Researcher: The target is pyrin, possibly a single domain of it: MAKTPSDHLLSTLEELVPYDFEKFKFKLQNTSVQKEHSRIPRSQIQRARPVKMATLLVTYYGEEYAVQLTLQVLRAINQRLLAEELHRAAIQGHWRHLAQG

The starting design is a 74-residue minibinder: NNNEEEEEEEYSEEYQEKKEIAWEILGKMMKKVKKAGGGEAAENAAMDIFMMILSLIKKGKITKEELKEILKAL

Computed backbone of the complex, before any changes:
């Protein structure tokens, strides 16, 4: 059973050191989202640890948009290698899951 | 009260209020950085200051009043 994009999202957020995780939060709260989605309240973003953040992202945006938004924010805070790893894993997991399924 | 740091991080209302002010300070610093032309180095400096403030809050070495004065100066 392959890991889901959601599993990789959580792992990615847990790899951010505290400094970069706070940068992620700041950028996330200032990033525009598609208008069909509700925004995560600022207080919930600011208080979240990585596990809670992954939960909030998936709850509010679903797995696919949560991953895309996370990639956007990671790139904006110059976490390009981590973003490339998440993108690659999400595509592999998504492709493998759909192809096999 | 041996786990003040843990309680302040999770449950203390005063700790959370201080963190909220710290987030406002970061927002204003970033706005000033952007008006001054931006740049990764300037943004990182603002972030470094924010992280220092969070550390002071965790250590109980800064008051809500001092945080509000910093915010007013920005």
């Amino acid at each position: 059973m392959a890991k889901t994009p959601s599993d990789h999202l959580l792992s990615t957020l847990e790899e951010l050191v505290p400094y970069d995780f706070e940068k992620f939060k700041f950028k996330l709260q200032n990033t525009s989202v598609q208008k069909e989605h509700s925004r995560i309240p600022r207080s919930q973003i600011q208080r979240a640890r990585p596990v809670k953040m992954a939960t909030l992202l998936v709850t509010y945006y679903g797995e696919e948009y949560a991953v895309q938004l996370t990639l956007q924010v990671l790139r904006a805070i110059n976490q390009r290698l981590l973003a490339e790893e998440l993108h690659r894993a999400a595509i592999q997991g998504h492709w493998r899951h759909l192809a096999q399924g | 009260n041996n786990n003040e740091e843990e309680e302040e991080e999770e449950y203390s209302e005063e700790y959370q209020e201080k963190k909220e002010i710290a987030w406002e300070i970061l927002g204003k610093m970033m706005k000033k950085v952007k008006k001054a032309g931006g740049g990764e180095a300037a943004e990182n400096a603002a972030m470094d200051i924010f992280m220092m403030i969070l550390s002071l809050i965790k250590k109980g070495k800064i008051t809500k009043e001092e945080l509000k004065e910093i915010l007013k100066a920005l």

Where do they meet?

Modeller: On a mostly helical patch of pyrin. Binder helix 1 lays W23, L26 and M30 against target F26, while helix 2 sets M47 and M51 against target Y19 and E22. Charged target residues, including K23, R42 and R47, lie nearby. All structures and binding effects here are predictions, not experimental findings.

Researcher: Consider the binder replacement D48W. Does it raise, lower or preserve binding?

Modeller: It raises predicted binding and becomes the parent. On helix 2, a hydrogen bond to target Y19 gives way to packing, which plausibly suits that aromatic ring. Binder M51 also reaches target P18, though binder N44 loses a backbone hydrogen bond to Y19.

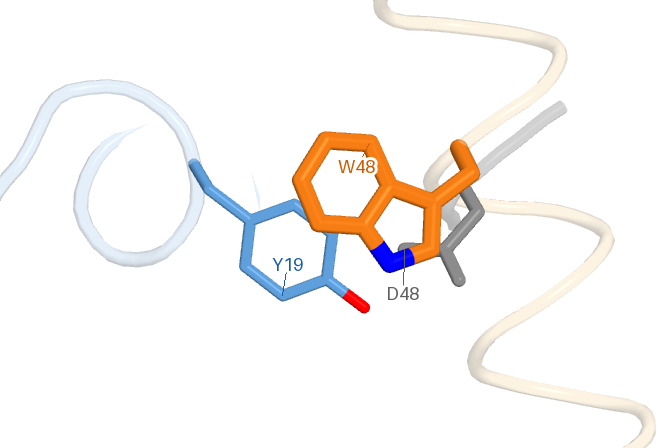
D48W beside target Y19, with the old side chain gray, the new one orange and target residues blue. Here and below, any dashes link polar atoms that lie close in one sampled model; the description keeps to bonds found in a majority of the models.

Researcher: Estimate whether E13T/M30D improves, impairs or maintains binding.

Modeller: It likely impairs it severely, leaving no reliable pose. Binder E13 has no steady contact, but M30 packs against target F26. Putting a charge against that ring may be the problem, though neither replacement appears alone.

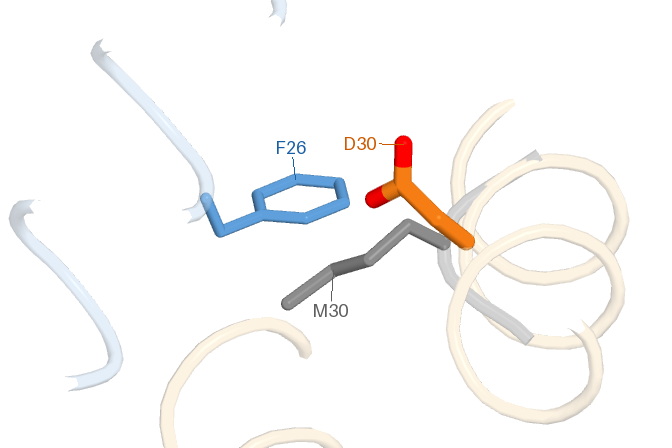
M30D near target F26, with the variant laid onto the parent's pose.

Researcher: Is K19A expected to enhance or reduce affinity?

Modeller: It is expected to reduce it sharply, with no dependable placement of the binder. The helix 1 lysine only grazes target Q46, so the contacts don't explain this.

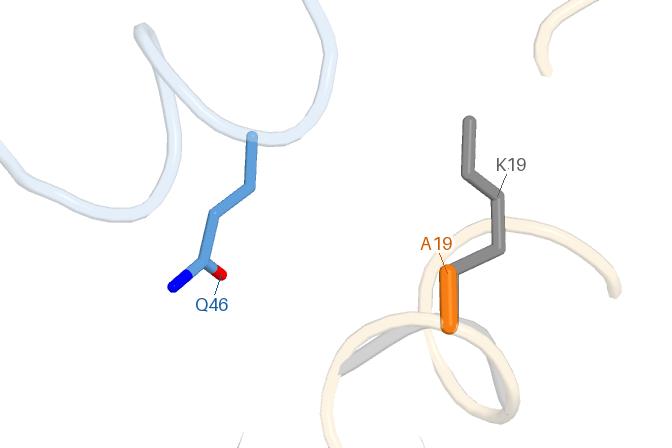
K19A near target Q46, with the variant laid onto the parent's pose.

Researcher: Suppose we introduce Q16H/N44D. What happens to binding?

Modeller: Predicted binding increases, and both carry forward. Binder position 16 trades a hydrogen bond to target R47 for packing against it. Position 44 swaps a hydrogen bond to target Y19 for a salt bridge with target K23. An acid suits that lysine, but either replacement could be responsible.

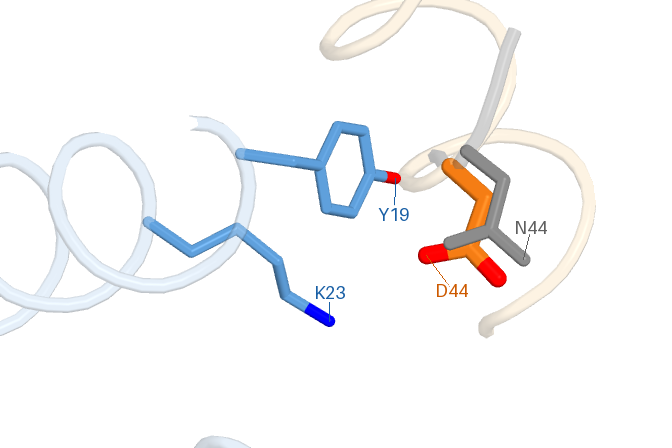
N44D beside target Y19 and K23.

Researcher: Would E40S/M51D compromise the binder's hold?

Modeller: Yes, probably badly: no credible pose is predicted. Binder E40 only brushes target N78, whereas M51 packs against target P18, Y19 and E22. Aspartate would remove that nonpolar cover and bring like charges together, so it is the likelier cause.

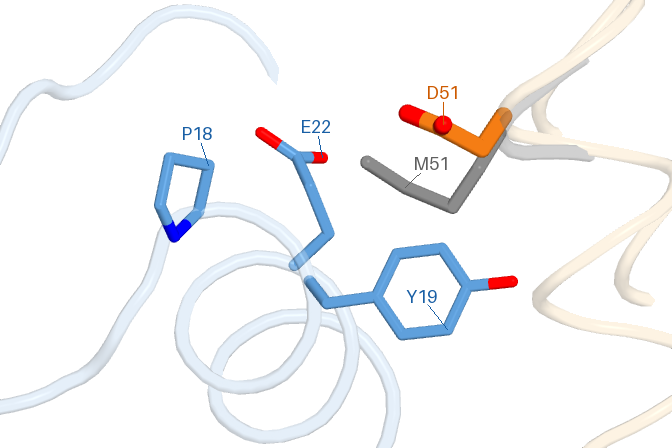
M51D near target P18, Y19 and E22.

Researcher: Consider K19A/A45K/F50Y. Does binding rise, fall or hold?

Modeller: It is predicted to rise, giving a new parent. Binder Y50 keeps the packing against target E22, and its hydroxyl adds a hydrogen bond. Binder W23 gains one to target Q29, while L54 loses its packing on E22. A19 just grazes target Q46, and position 45 has no steady contact either way. The credit can't be divided, but K19A is evidently tolerated in this setting.

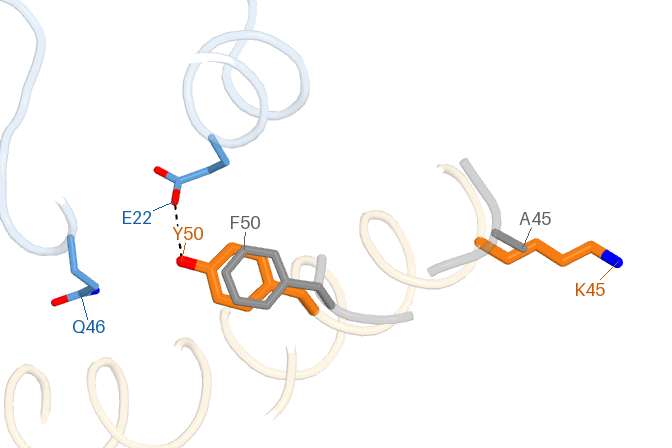
F50Y and A45K, with target E22 and Q46.

Researcher: Estimate the effect of A19K/W48D/Y50F.

Modeller: It likely impairs binding greatly. These reversions remove binder Y50's hydrogen bond to target E22 and leave position 19 without steady contact. D48 hydrogen-bonds to target Y19, but binder D44 loses the bond it makes there in the parent, and binder W23 lets go of target Q29. The damage may be cumulative.

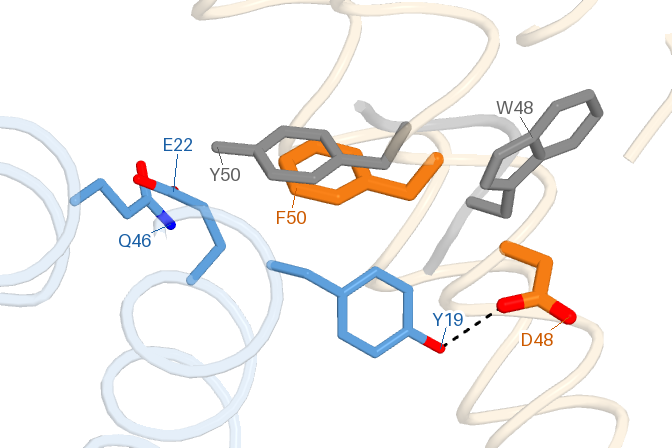
Y50F and W48D, with target Y19, E22 and Q46.

Researcher: Should W23Y/D44Y be affinity-enhancing or affinity-reducing?

Modeller: It is expected to be strongly reducing, and the pose shifts. Binder Y23 keeps target F26 and Q29 and reaches R42 and N30, but loses K25 and Q46. Y44 packs against target Y19, giving up the hydrogen bonds and the salt bridge to target K23. Binder H16 and Y50 also lose their contacts, and new ones from A19 and E20 apparently don't compensate.

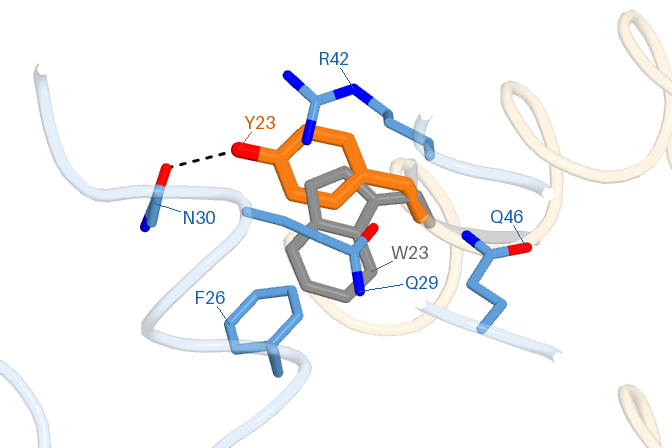
W23Y with target F26, Q29, N30, R42 and Q46, the parent laid onto the new pose.

Researcher: What happens if we introduce E20P/D44G/M47F?

Modeller: Predicted binding drops steeply. Binder F47 keeps methionine's contacts and adds target F26, but G44 loses its hold on target Y19 and K23, and H16 leaves target R47. Position 20 barely contacts pyrin either way. Proline and glycine both tend to destabilize helices, so F47 can't be judged separately.

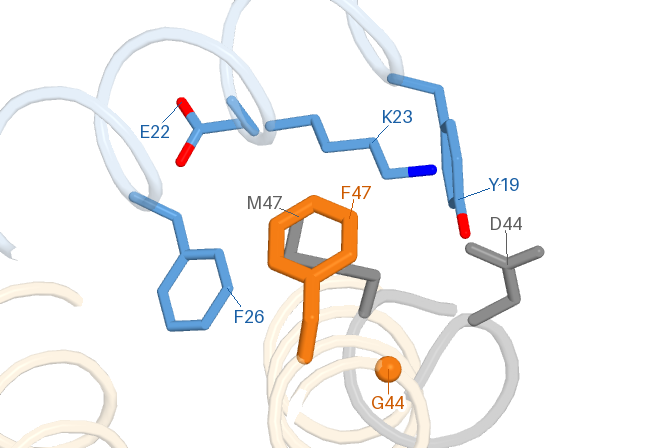
M47F and D44G, with target Y19, E22, K23 and F26.

Researcher: Would E24D loosen the hold?

Modeller: Unlikely; the predicted hold stays about the same, and the parent is kept. Either acid on helix 1 forms a salt bridge with target R42, so the shorter reach seems sufficient.

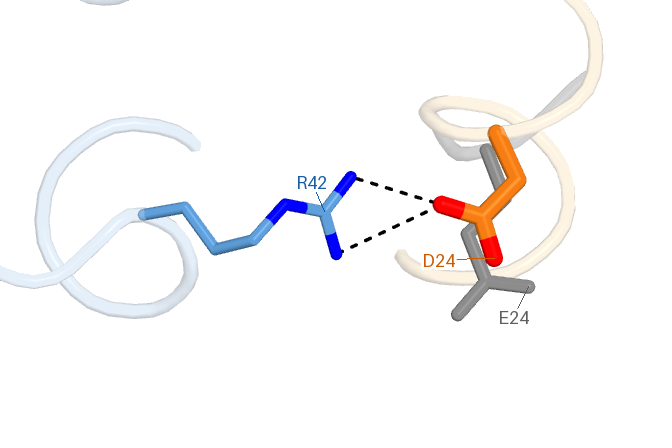
E24D beside target R42.

Researcher: Consider L54F. Does it raise, lower or preserve binding?

Modeller: It lowers predicted binding substantially. The helix 2 leucine brushes target E22, phenylalanine makes no steady contact, and binder W23 gains packing against target R42. Those small changes don't account for so large a loss.

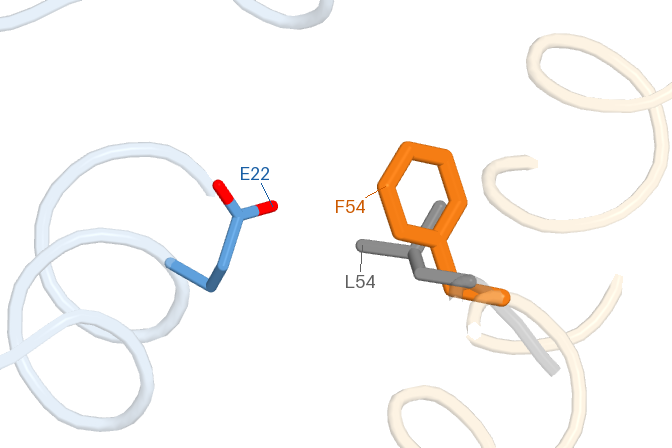
L54F near target E22.

Researcher: Estimate how Y11L/W23F/E40Q affects binding.

Modeller: It likely impairs it. Binder loop residue 11 stops packing against target R49. F23 keeps target F26, Q29 and Q46 and adds R42, but loses K25 and, lacking a donor, the hydrogen bond to Q29. Q40 only skims target K23 and N78. New contacts from binder E20 and Y50 don't seem to offset the losses.

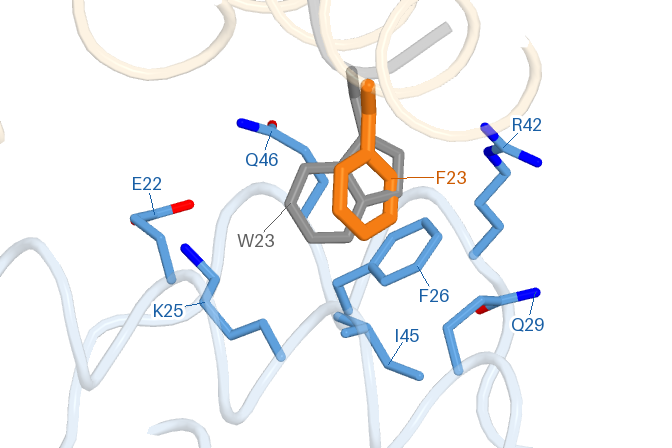
W23F among target E22, K25, F26, Q29, R42, I45 and Q46.

Researcher: Is E9Q/L26F/M51Y expected to enhance or reduce affinity?

Modeller: It is expected to reduce it heavily, with no trustworthy pose. In the parent, binder E9 rests on target R49, L26 on target F26, and M51 on target P18, Y19 and E22. The bulkier rings may not fit, but none of the three is isolated.

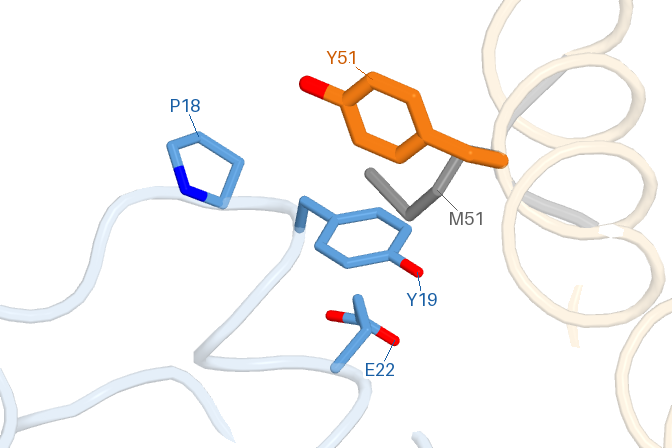
M51Y near target P18, Y19 and E22, with the variant laid onto the parent's pose.

Researcher: Suppose we introduce W23S/M47S. What happens?

Modeller: Predicted binding falls sharply, and the binder sits differently. S23 grazes target T59 and S47 meets target V51 and T55, away from their former partners. Serines are probably too small to replace the broad packing that anchors each helix.

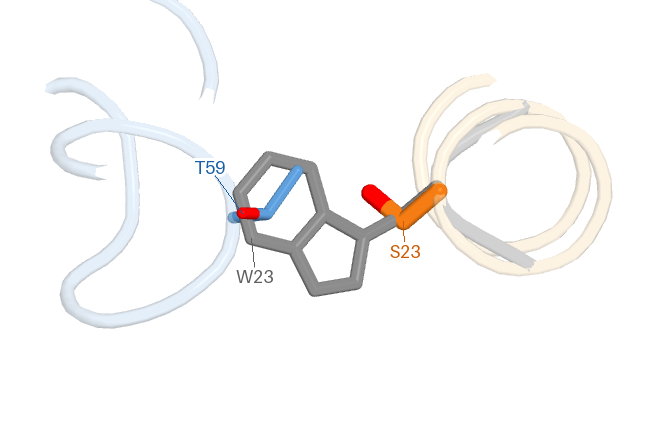
W23S near target T59, with the parent laid onto the new pose.

Researcher: Would E20S/G27E compromise the hold?

Modeller: Unlikely; it is predicted to tighten, and this becomes the parent. Binder G27 only grazes target F26, whereas glutamate reaches out to hydrogen-bond with target Q29 and form a salt bridge with R42. Position 20 stays marginal. E27 is the plausible contributor, though the two arrive together.

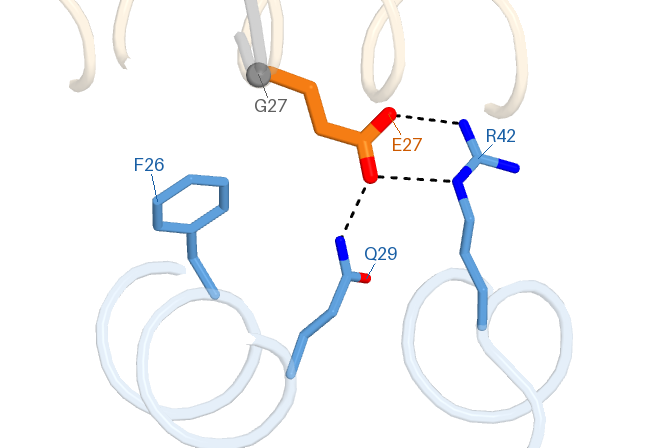
G27E beside target F26, Q29 and R42.

Researcher: Consider W23Y/W48D. Does binding rise, fall or hold?

Modeller: It is predicted to fall a long way. Binder Y23 keeps the hydrogen bond to target Q29 but trades K25 for R42. D48 bonds to and packs against target Y19, while binder D44 again loses its bond there. The two aspartates may compete, although the lost tryptophans could matter as much.

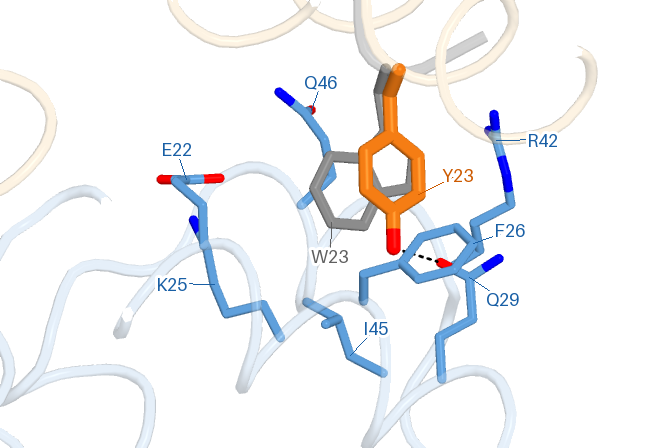
W23Y among target E22, K25, F26, Q29, R42, I45 and Q46.

Researcher: Which design is best overall?

Modeller: The one carrying Q16H/K19A/E20S/G27E/N44D/A45K/D48W/F50Y. Its interface is confidently modelled, and its predicted binding is far better than the start's: NNNEEEEEEEYSEEYHEKASIAWEILEKMMKKVKKAGGGEAAEDKAMWIYMMILSLIKKGKITKEELKEILKAL

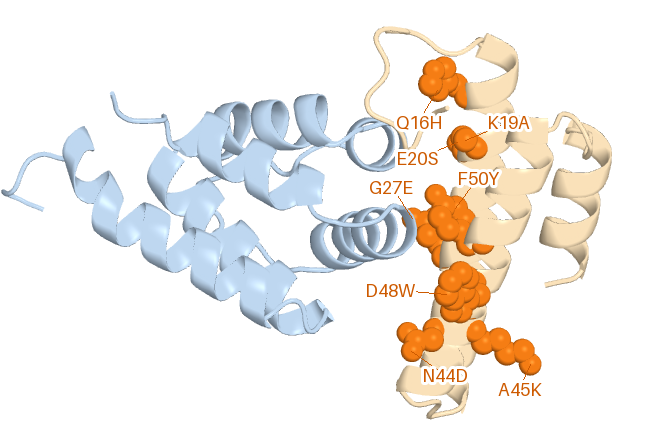
The final complex, with the target pale blue, the binder pale orange and side chains that differ from the start as orange spheres.

Researcher: What does this target want from a binder?

Modeller: The predictions favor a nonpolar center with well-placed polar partners around it. Binder W23, L26 and M30 cover target F26, with the tryptophan also reaching K25 and bonding to Q29. Binder M47 and M51 cover target Y19 and E22, and W48 is preferred to aspartate nearby.

Around that center, they favor acids at binder 27 and 44 for target R42 and K23, either acid at 24, and tyrosine at 50 to bond with target E22. Binder Y11 and H16 rest against target R49 and R47.

They disfavor smaller residues at binder 23, aspartate at 30 or 51, tyrosine at 51, phenylalanine at 54, and proline or glycine replacements within the helices. Most of those appear only in combinations, so the individual blame remains an inference.